# Mutating a nanobody against dynein light chain roadblock

The target is the eukaryotic dynein light chain roadblock.

Target sequence: MADVEETLKRIQSQKGVQGIIIVNSEGIPIKSTMDNATTAQYAGLMHQLVMKARSSVRDIDPQNDLTFLRVRCKKNEIMIAPDKDYILVVIQQPSD

Starting nanobody (VHH), numbered sequentially along the chain: EVQLQASGGGLVQPGGSLRLSCAASGIIVSDSFNSWYRQAPGKQREVVATITTSGNPMYQDSVEGRFTISRDMAKNTVYLQMNSLKPEDTAVYFCNAIDVSSDFESYWGQGTQVTVSS

The predicted pose of the binder on its target:
């Protein structure tokens, strides 16, 4: 367990982390193309982030709704889209 | 049996365009998360574009503005329109579907080669 987690951390720090995670309405990952540790880390945190973003958009204009959220970070980019009762999380290392 | 048939690859010069098609059978594209992946020699397979079940597209930064993912429900087909192609886009492209109605089973098409060279 510790060996695998340490290896994944090294891969994340040295290579692009890329993939797709589908998360249910409760923040639980239901499908992922990525390893379990990365999936668990992103699912809960991104669920909370997108719920807040969605509620903020609706609070500003009730006729509006969030279609997707792009979070550009120093080392990667996270794209999150609500889709019915799911959220789609796409993680990409920035090209260039 | 679920089948995804990817096609439309080819050799093209920089600045050119190609349209990839992923014809699906055994699933309904509007009930799936549909993605295009690509893999260049010596690199990891990466997500290029995804379209949600609601029809909302998402793109890798390097292709946004140049590529468009879309779907045709009547033909049960997902497309990737690739414009302003660059040598860096050279890869084998794969279509993928994660089917909601089959408890999120994942299906892959065969690769189609895209080569961008001057």
């Amino acid at each position: 367990m510790a060996d695998v987690e340490e290896t994944l951390k090294r891969i994340q720090s040295q290579k692009g982390v890329q993939g797709i995670i589908i998360v249910n309405s409760e923040g639980i990952p239901i499908k992922s193309t990525m390893d379990n540790a990365t999936t668990a880390q992103y699912a809960g945190l991104m669920h909370q982030l997108v719920m807040k973003a969605r509620s903020s958009v609706r609070d500003i204009d009730p006729q509006n709704d969030l279609t997707f959220l792009r979070v550009r970070c120093k080392k990667n980019e996270i794209m999150i889209a609500p889709d019915k009762d799911y959220i789609l999380v796409v993680i990409q290392q920035p090209s260039d | 049996e679920v089948q995804l048939q990817a096609s439309g690859g080819g050799l093209v010069q920089p600045g050119g365009s190609l349209r990839l098609s992923c014809a699906a059978s055994g699933i309904i594209v509007s009930d799936s998360f549909n993605s295009w992946y690509r893999q260049a020699p010596g690199k990891q397979r990466e997500v290029v574009a995804t379209i949600t079940t609601s029809g909302n597209p998402m793109y890798q930064d390097s292709v946004e503005g140049r590529f468009t993912i879309s779907r045709d429900m009547a033909k049960n087909t997902v497309y990737l329109q690739m414009n302003s192609l660059k040598p860096e886009d050279t890869a084998v492209y794969f279509c993928n579907a994660i089917d909601v109605s089959s408890d999120f089973e994942s299906y892959w098409g065969q690769g189609t080669q895209v080569t961008v060279s001057s």

However plausible they look, the structures and binding effects described here are all predicted rather than measured.

## 1. F33→H and S54→H

With F33→H and S54→H, the binder is expected to bind far less tightly than its parent, the starting design. In the parent, F33 in CDR1 rests against target I22, D83 and L88, while S54 in CDR2 hydrogen-bonds to that same aspartate. The variant cannot be placed reliably, so its contacts are unknown. Histidine may be too polar for the first site or too bulky for the second.

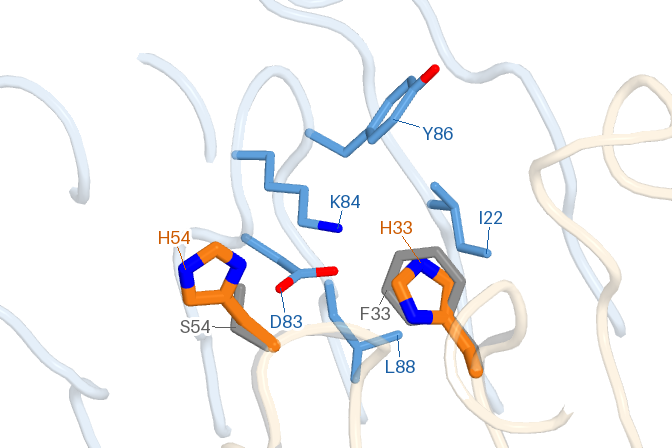
F33→H and S54→H near target I22, D83 and L88, with old side chains in gray, new ones in orange and target residues in blue. These views use one predicted model apiece and draw its polar contacts as dashes; the discussion ignores those that don't recur across predictions.

## 2. F104→Y and S106→K

Where F104→Y and S106→K are made in CDR3, predicted affinity falls sharply. The parent's F104 lies against target I22, I30, K31 and Y86, and its S106 grazes target K31. No dependable pose emerges for the variant. The added hydroxyl could be costly to bury, or the new lysine could repel target K31.

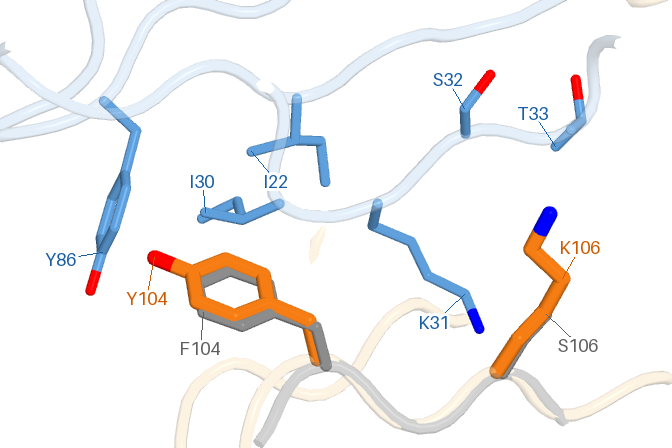
F104→Y and S106→K beside target I22, I30, K31 and Y86.

## 3. F33→M and Y59→D

The computed outcome of F33→M and Y59→D is a much less stable complex. Methionine removes the flat ring that meets target I22 and L88, and aspartate puts a charge where binder Y59 brushes target R70 and M79. Either could be responsible, and the model is too uncertain to show new contacts.

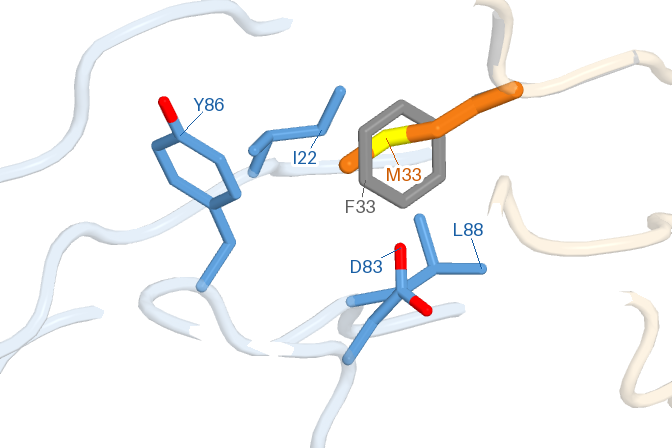
F33→M with target I22, D83, Y86 and L88.

## 4. T50→L, T52→L and T53→V

With T50→L, T52→L and T53→V in CDR2, the binder is expected to bind less tightly. The parent's T50 touches target L88, and its T52 and T53 hydrogen-bond to target D83. The replacements lack hydroxyls and the leucines need more room, so lost hydrogen bonds and crowding are both plausible, though there is no trustworthy pose to check.

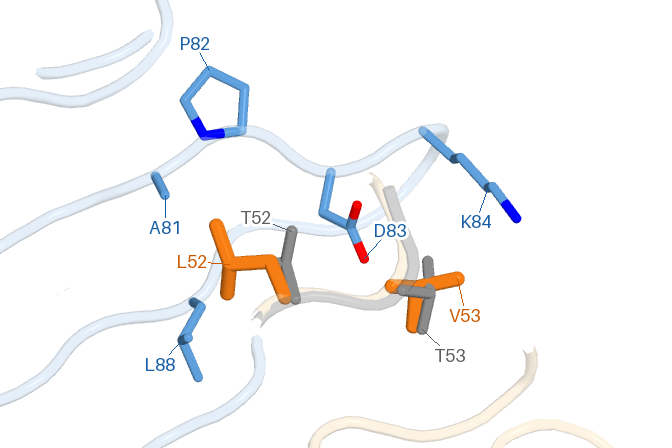
T52→L and T53→V near target A81, P82, D83 and L88.

## 5. Y59→F and F104→L

Where Y59→F and F104→L are made, modelled affinity drops. Binder position 59 loses only a hydroxyl from a residue that scarcely reaches the target, whereas position 104 loses the ring covering target I22, I30, K31 and Y86. That makes the leucine the likelier cause, although the mutations are not separated and the variant's placement is uncertain.

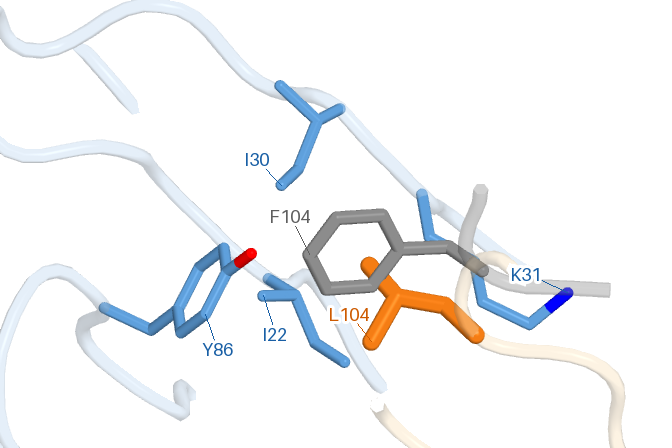
F104→L among target I22, I30, K31 and Y86.

## 6. F33→M and S54→H

Together, F33→M and S54→H are predicted to destabilize the complex severely. The binder gives up both its ring against target I22 and L88 and a small hydrogen-bonding side chain beside target D83, and no reliable pose results. Each mutation has now fared badly in two pairings, but neither has been tested alone. The starting design remains the parent.

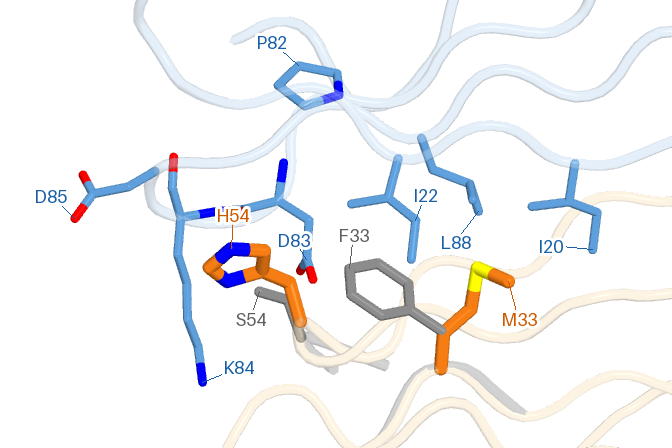
F33→M and S54→H near target I22, D83, K84 and L88.

## 7. F33→Y and P57→I

With F33→Y and P57→I, the binder is expected to bind more tightly, and both mutations pass into the new parent. Binder Y33 keeps the ring contacts with target I22, D83 and L88, and adds a hydrogen bond to D83. Tyrosine seems well suited to this boundary between a hydrophobic patch and a carboxylate.

Binder I57 only skims target F68, where the proline had no lasting contact. Its neighbor N56, however, now touches target T67 and hydrogen-bonds to the backbone of target P82, perhaps because removing proline lets CDR2 adjust. Binder D61 also settles against target R72, while binder F104 loses a backbone hydrogen bond to target K31. Either mutation could account for the gain.

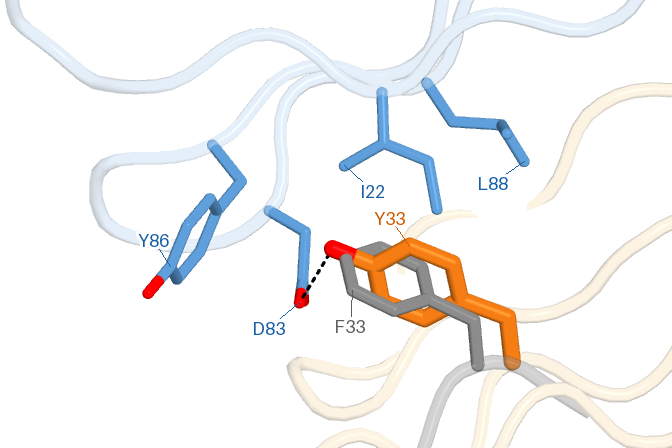
F33→Y with target I22, D83, Y86 and L88.

## 8. T52→V, S54→G and Y59→I

Where T52→V, S54→G and Y59→I are made, predicted affinity climbs, and this variant becomes the parent. Binder V52 gives up threonine's hydrogen bond to target D83, but still touches that residue and now reaches target L88. Binder G54 loses the serine's side-chain bond to D83 while keeping the backbone one. Binder I59 likewise retains a backbone hydrogen bond to target R70, and its neighbor M58 gains contact with target I80.

Target D83 apparently does not need every hydroxyl around it. Valine has nearly the shape of threonine, so it may add hydrophobic contact without the bulk of the leucine in trial 4, though the credit belongs to the three mutations as a set.

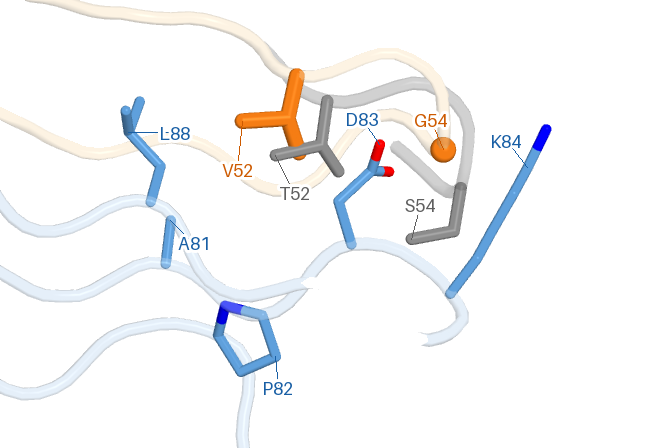
T52→V and S54→G near target A81, D83, K84 and L88.

## 9. M58→I and F104→V

The modelled outcome of M58→I and F104→V is a greatly destabilized complex. The parent's M58 spreads across target F68, M79, I80, A81, L88 and V90, and its F104 covers the patch around target I30. Neither replacement holds a lasting contact, the binder shifts, and its framework Y37 leaves target V17. Shorter, β-branched side chains probably lack the reach needed at one or both sites.

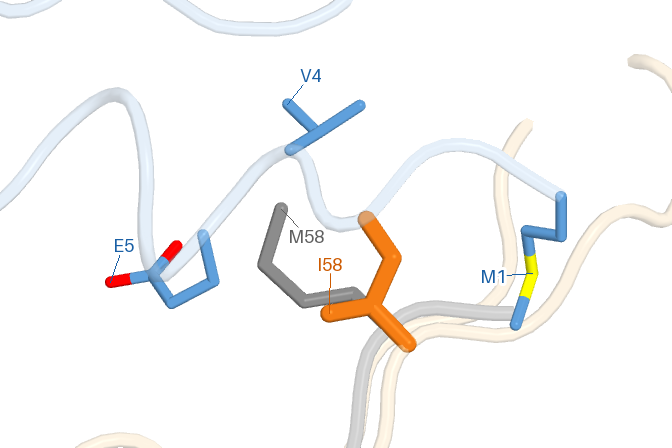
M58→I, shown with target M1, V4 and E5.

## 10. V100→K and F104→W

With V100→K and F104→W, the binder is expected to bind about as tightly as before, so the parent is kept. Binder W104 meets the same target residues as the phenylalanine, suggesting room for a larger ring. Binder K100 reaches target Y86, where valine made no consistent contact, while binder T53 loses its backbone hydrogen bond to target D83. These changes may cancel, or each may matter little.

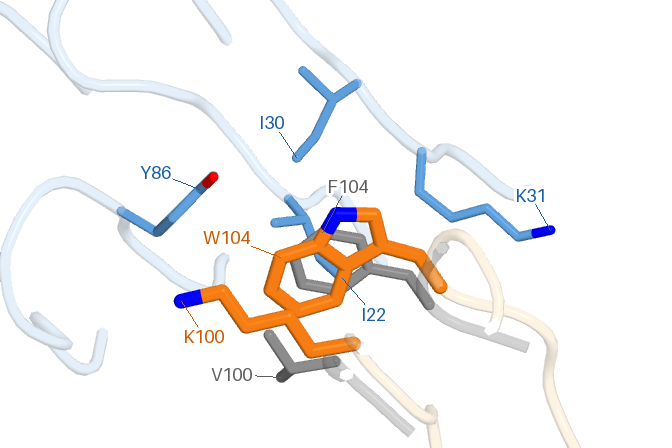
F104→W and V100→K beside target I22, I30, K31 and Y86.

## 11. V52→G and D103→E

Where V52→G and D103→E are made, computed affinity falls steeply. Glycine removes the side chain that leans on target D83 and L88. In CDR3, the parent's D103 holds target K31 through a salt bridge and a backbone hydrogen bond, and glutamate keeps the charge but may be too long for that geometry. Without a credible pose, both explanations stay open.

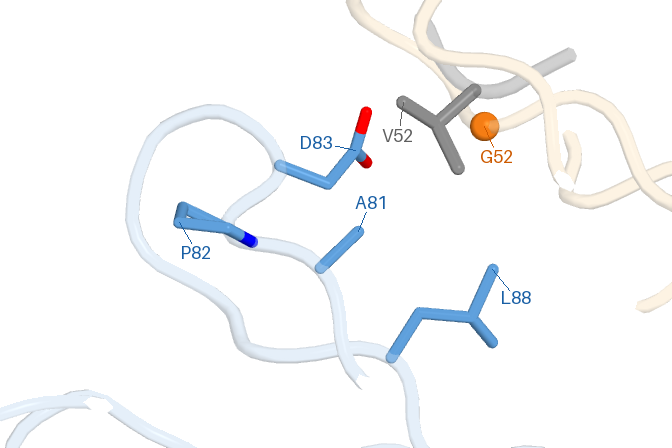
V52→G near target A81, P82, D83 and L88.

## 12. Y33→L, V52→I and F104→L

Combining Y33→L, V52→I and F104→L is predicted to leave the complex far less stable. The binder loses both rings that contact target I22, along with the tyrosine hydroxyl that bonds to target D83, and gains bulk beside target L88. The new arrangement is unresolved, but the result echoes trials 3, 5 and 6, which each remove one of these rings.

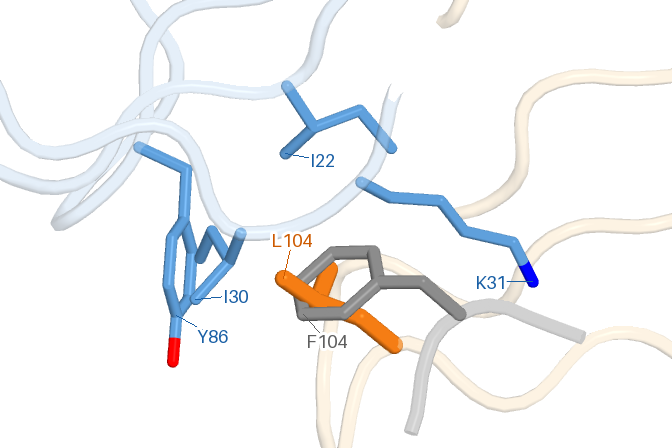
F104→L with target I22, I30, K31 and Y86.

## 13. T50→V and F104→H

With T50→V and F104→H, binding is expected to stay about the same, and the parent is unchanged. Binder V50 touches target L88 as the threonine does, and binder H104 keeps the contacts with target I22, I30, K31 and Y86. Elsewhere, binder E46 gains a hydrogen bond to the backbone of target S95, while binder Y33 loses its bond to target D83. That histidine is tolerated suggests a flat ring matters more at 104 than hydrophobicity alone.

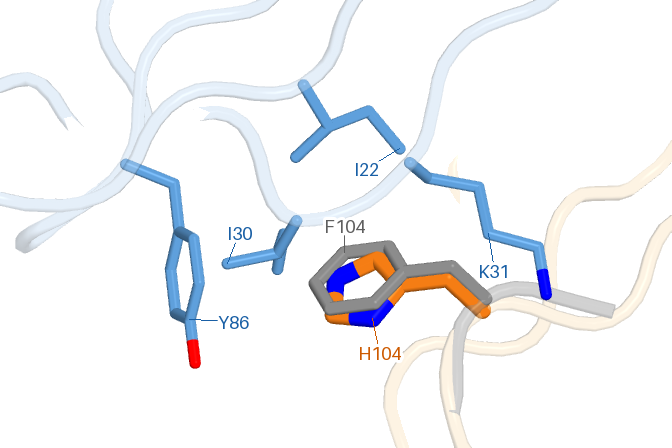
F104→H among target I22, I30, K31 and Y86.

## 14. G54→S and F104→G

Where G54→S and F104→G are made, predicted affinity plunges. Binder S54 regains its side-chain hydrogen bond to target D83 and touches target K84. Binder G104 makes a backbone hydrogen bond to target K31, but all the ring's packing is gone. Since earlier parents carry serine at 54, the uncovered patch around target I22 and I30 is the likelier explanation.

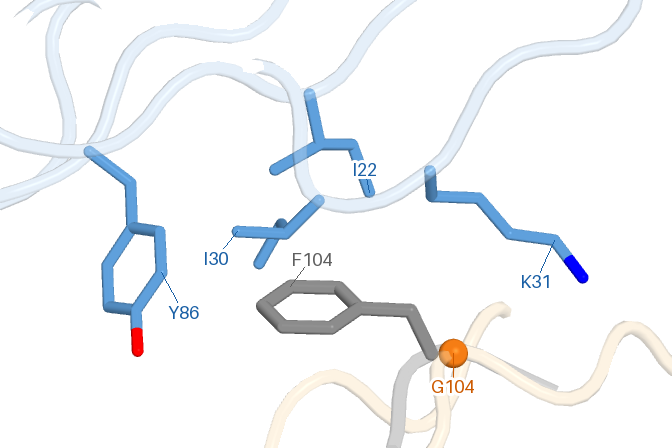
F104→G beside target I22, I30, K31 and Y86.

## 15. Y33→F, F104→M and Y107→A

The predicted outcome of Y33→F, F104→M and Y107→A is a strongly destabilized complex. Binder F33 keeps its packing but cannot hydrogen-bond to target D83, and binder M104 reaches target I22, K31 and Y86 while missing I30. The nanobody also moves, and its V47 loses contact with target V90. Neither tyrosine nor alanine at binder position 107 steadily touches the target, so any effect there is presumably indirect, perhaps through the shape of CDR3.

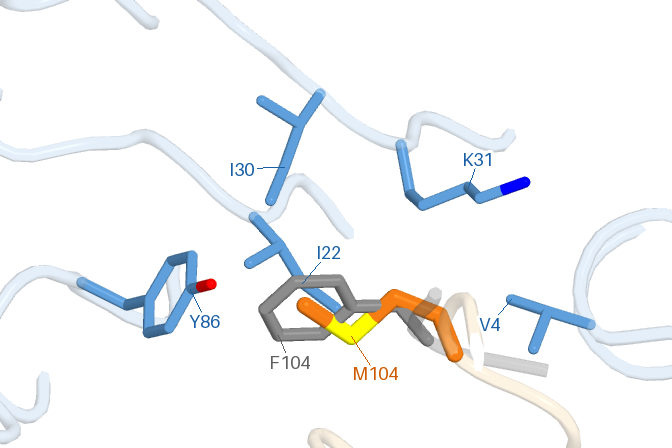
F104→M with target I22, I30, K31 and Y86.

## 16. Y33→R and G54→A

With Y33→R and G54→A, the binder is expected to bind much less tightly. Arginine could in principle pair with target D83, but it replaces a ring with a flexible, charged chain next to target I22 and L88. Alanine adds a methyl group where the binder's backbone bonds to D83. Because the larger serine fits at 54 in earlier parents, arginine is the stronger suspect, though no reliable structure confirms it.

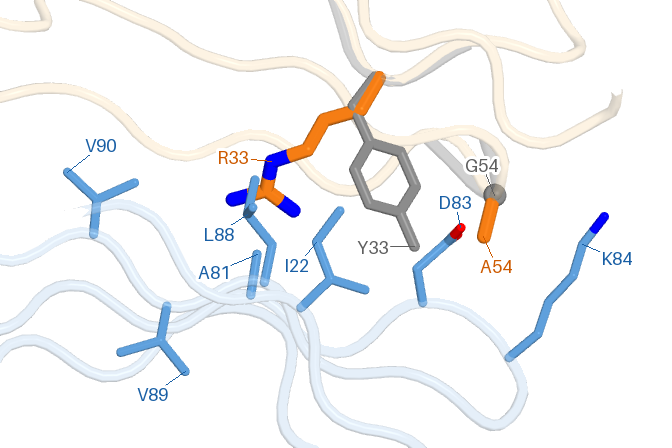
Y33→R and G54→A near target I22, D83, K84 and L88.

## 17. T53→S and Y107→D

Where T53→S and Y107→D are made, modelled affinity declines. Binder S53 keeps a side-chain hydrogen bond to target D83 but loses the backbone one. Binder D107, like the tyrosine, has no persistent contact with the target. Even so, binder F104 comes away from target I22, I30 and K31, while binder V100 picks up target Y86. Read alongside trial 15, this hints that Y107 helps hold CDR3 in position.

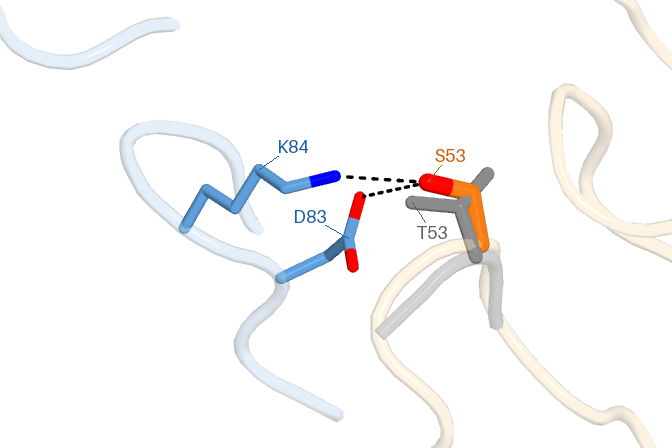
T53→S beside target D83 and K84.

## 18. T50→V and F104→W

Pairing T50→V with F104→W is predicted to stabilize the complex, and both mutations are carried forward. Binder V50 still meets target L88, and binder W104 still covers target I22, I30, K31 and Y86. Binder E46 gains a hydrogen bond to the backbone of target S95. In exchange, binder T53 loses its backbone bond to target D83, and binder D61 its salt bridge with target R70.

These contacts do not by themselves explain the gain. Each mutation was also part of a neutral pair, in trials 10 and 13, so the combination seems to matter. A fully nonpolar side chain against target L88 and a broader ring over target I22 and I30 may together bury more hydrophobic surface.

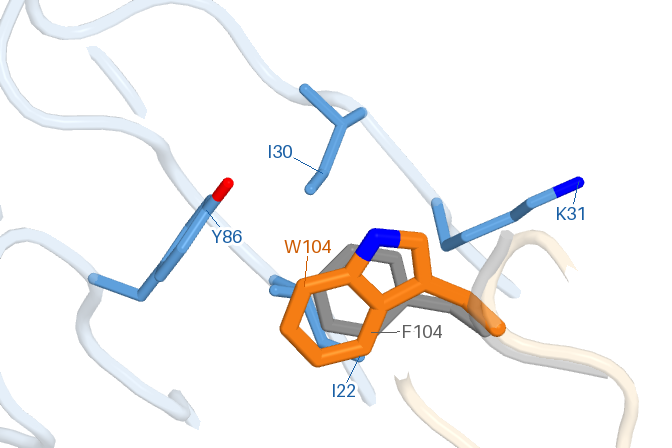
F104→W among target I22, I30, K31 and Y86.

## 19. Y33→F, T53→I and M58→L

With Y33→F, T53→I and M58→L, the binder is expected to bind far less tightly than the new parent. Binder F33 retains only target L88, and binder I53 hydrogen-bonds to target D83 through its backbone instead of its side chain. Binder L58 touches target F68, M79 and V90 but misses I80, A81 and L88, suggesting that methionine's unbranched chain fits this surface better. The framework loosens too, as binder Y37 and R45 release target V17 and binder E46 releases target S95.

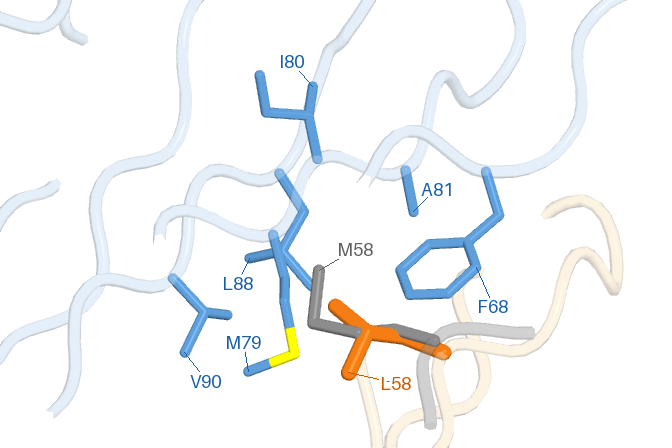
M58→L with target F68, M79, I80, A81, L88 and V90.

## The best design and what the target favors

The best design comes from trial 18 and is predicted to bind far better than the starting nanobody. It carries F33→Y, T50→V, T52→V, S54→G, P57→I, Y59→I and F104→W.

Final sequence: EVQLQASGGGLVQPGGSLRLSCAASGIIVSDSYNSWYRQAPGKQREVVAVIVTGGNIMIQDSVEGRFTISRDMAKNTVYLQMNSLKPEDTAVYFCNAIDVSSDWESYWGQGTQVTVSS

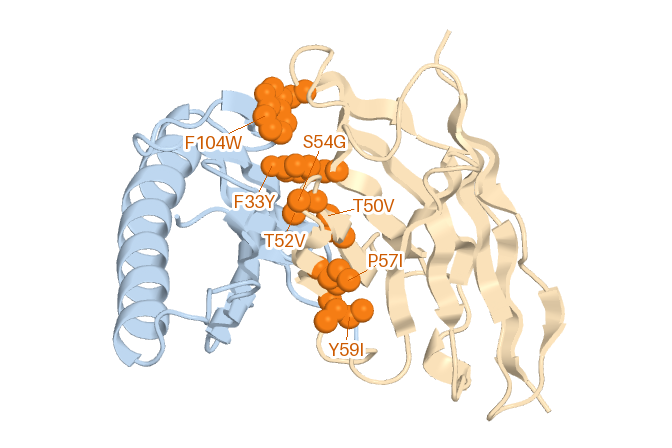
The whole final complex, with the target in pale blue, the binder in pale orange and the side chains that differ from the start as orange spheres.

Every trial changes several residues, so preferences at single positions are inferences. The predictions favor an interface carried by binder positions 33, 58 and 104. At 33 they favor tyrosine, which covers target I22 and L88 while bonding to D83. At 58 they favor methionine, which spans the hydrophobic surface around target M79, L88 and V90. At 104 they favor a flat ring over target I22, I30, K31 and Y86. Tryptophan does best there when paired with binder V50, and phenylalanine and histidine also serve, but tyrosine fares badly in its one pairing, with S106→K.

In the binder's CDR2, the favored combination has compact valines at 50 and 52 against target L88, T53 and the G54 backbone bonding to target D83, and isoleucines at 57 and 59. The best design also keeps binder D61, E64 and D103 paired with target R72, R70 and K31, respectively, and framework Y37, R45 and V47 against target V17.

The predictions argue against non-aromatic residues at binder positions 33 and 104, branched replacements for M58, and glycine or larger side chains in place of V52. Histidine at 54 and replacement of Y107 also appear only in poorer variants. Overall, they favor keeping the target's hydrophobic surface covered while supplying hydrogen bonds to its D83 from the edge.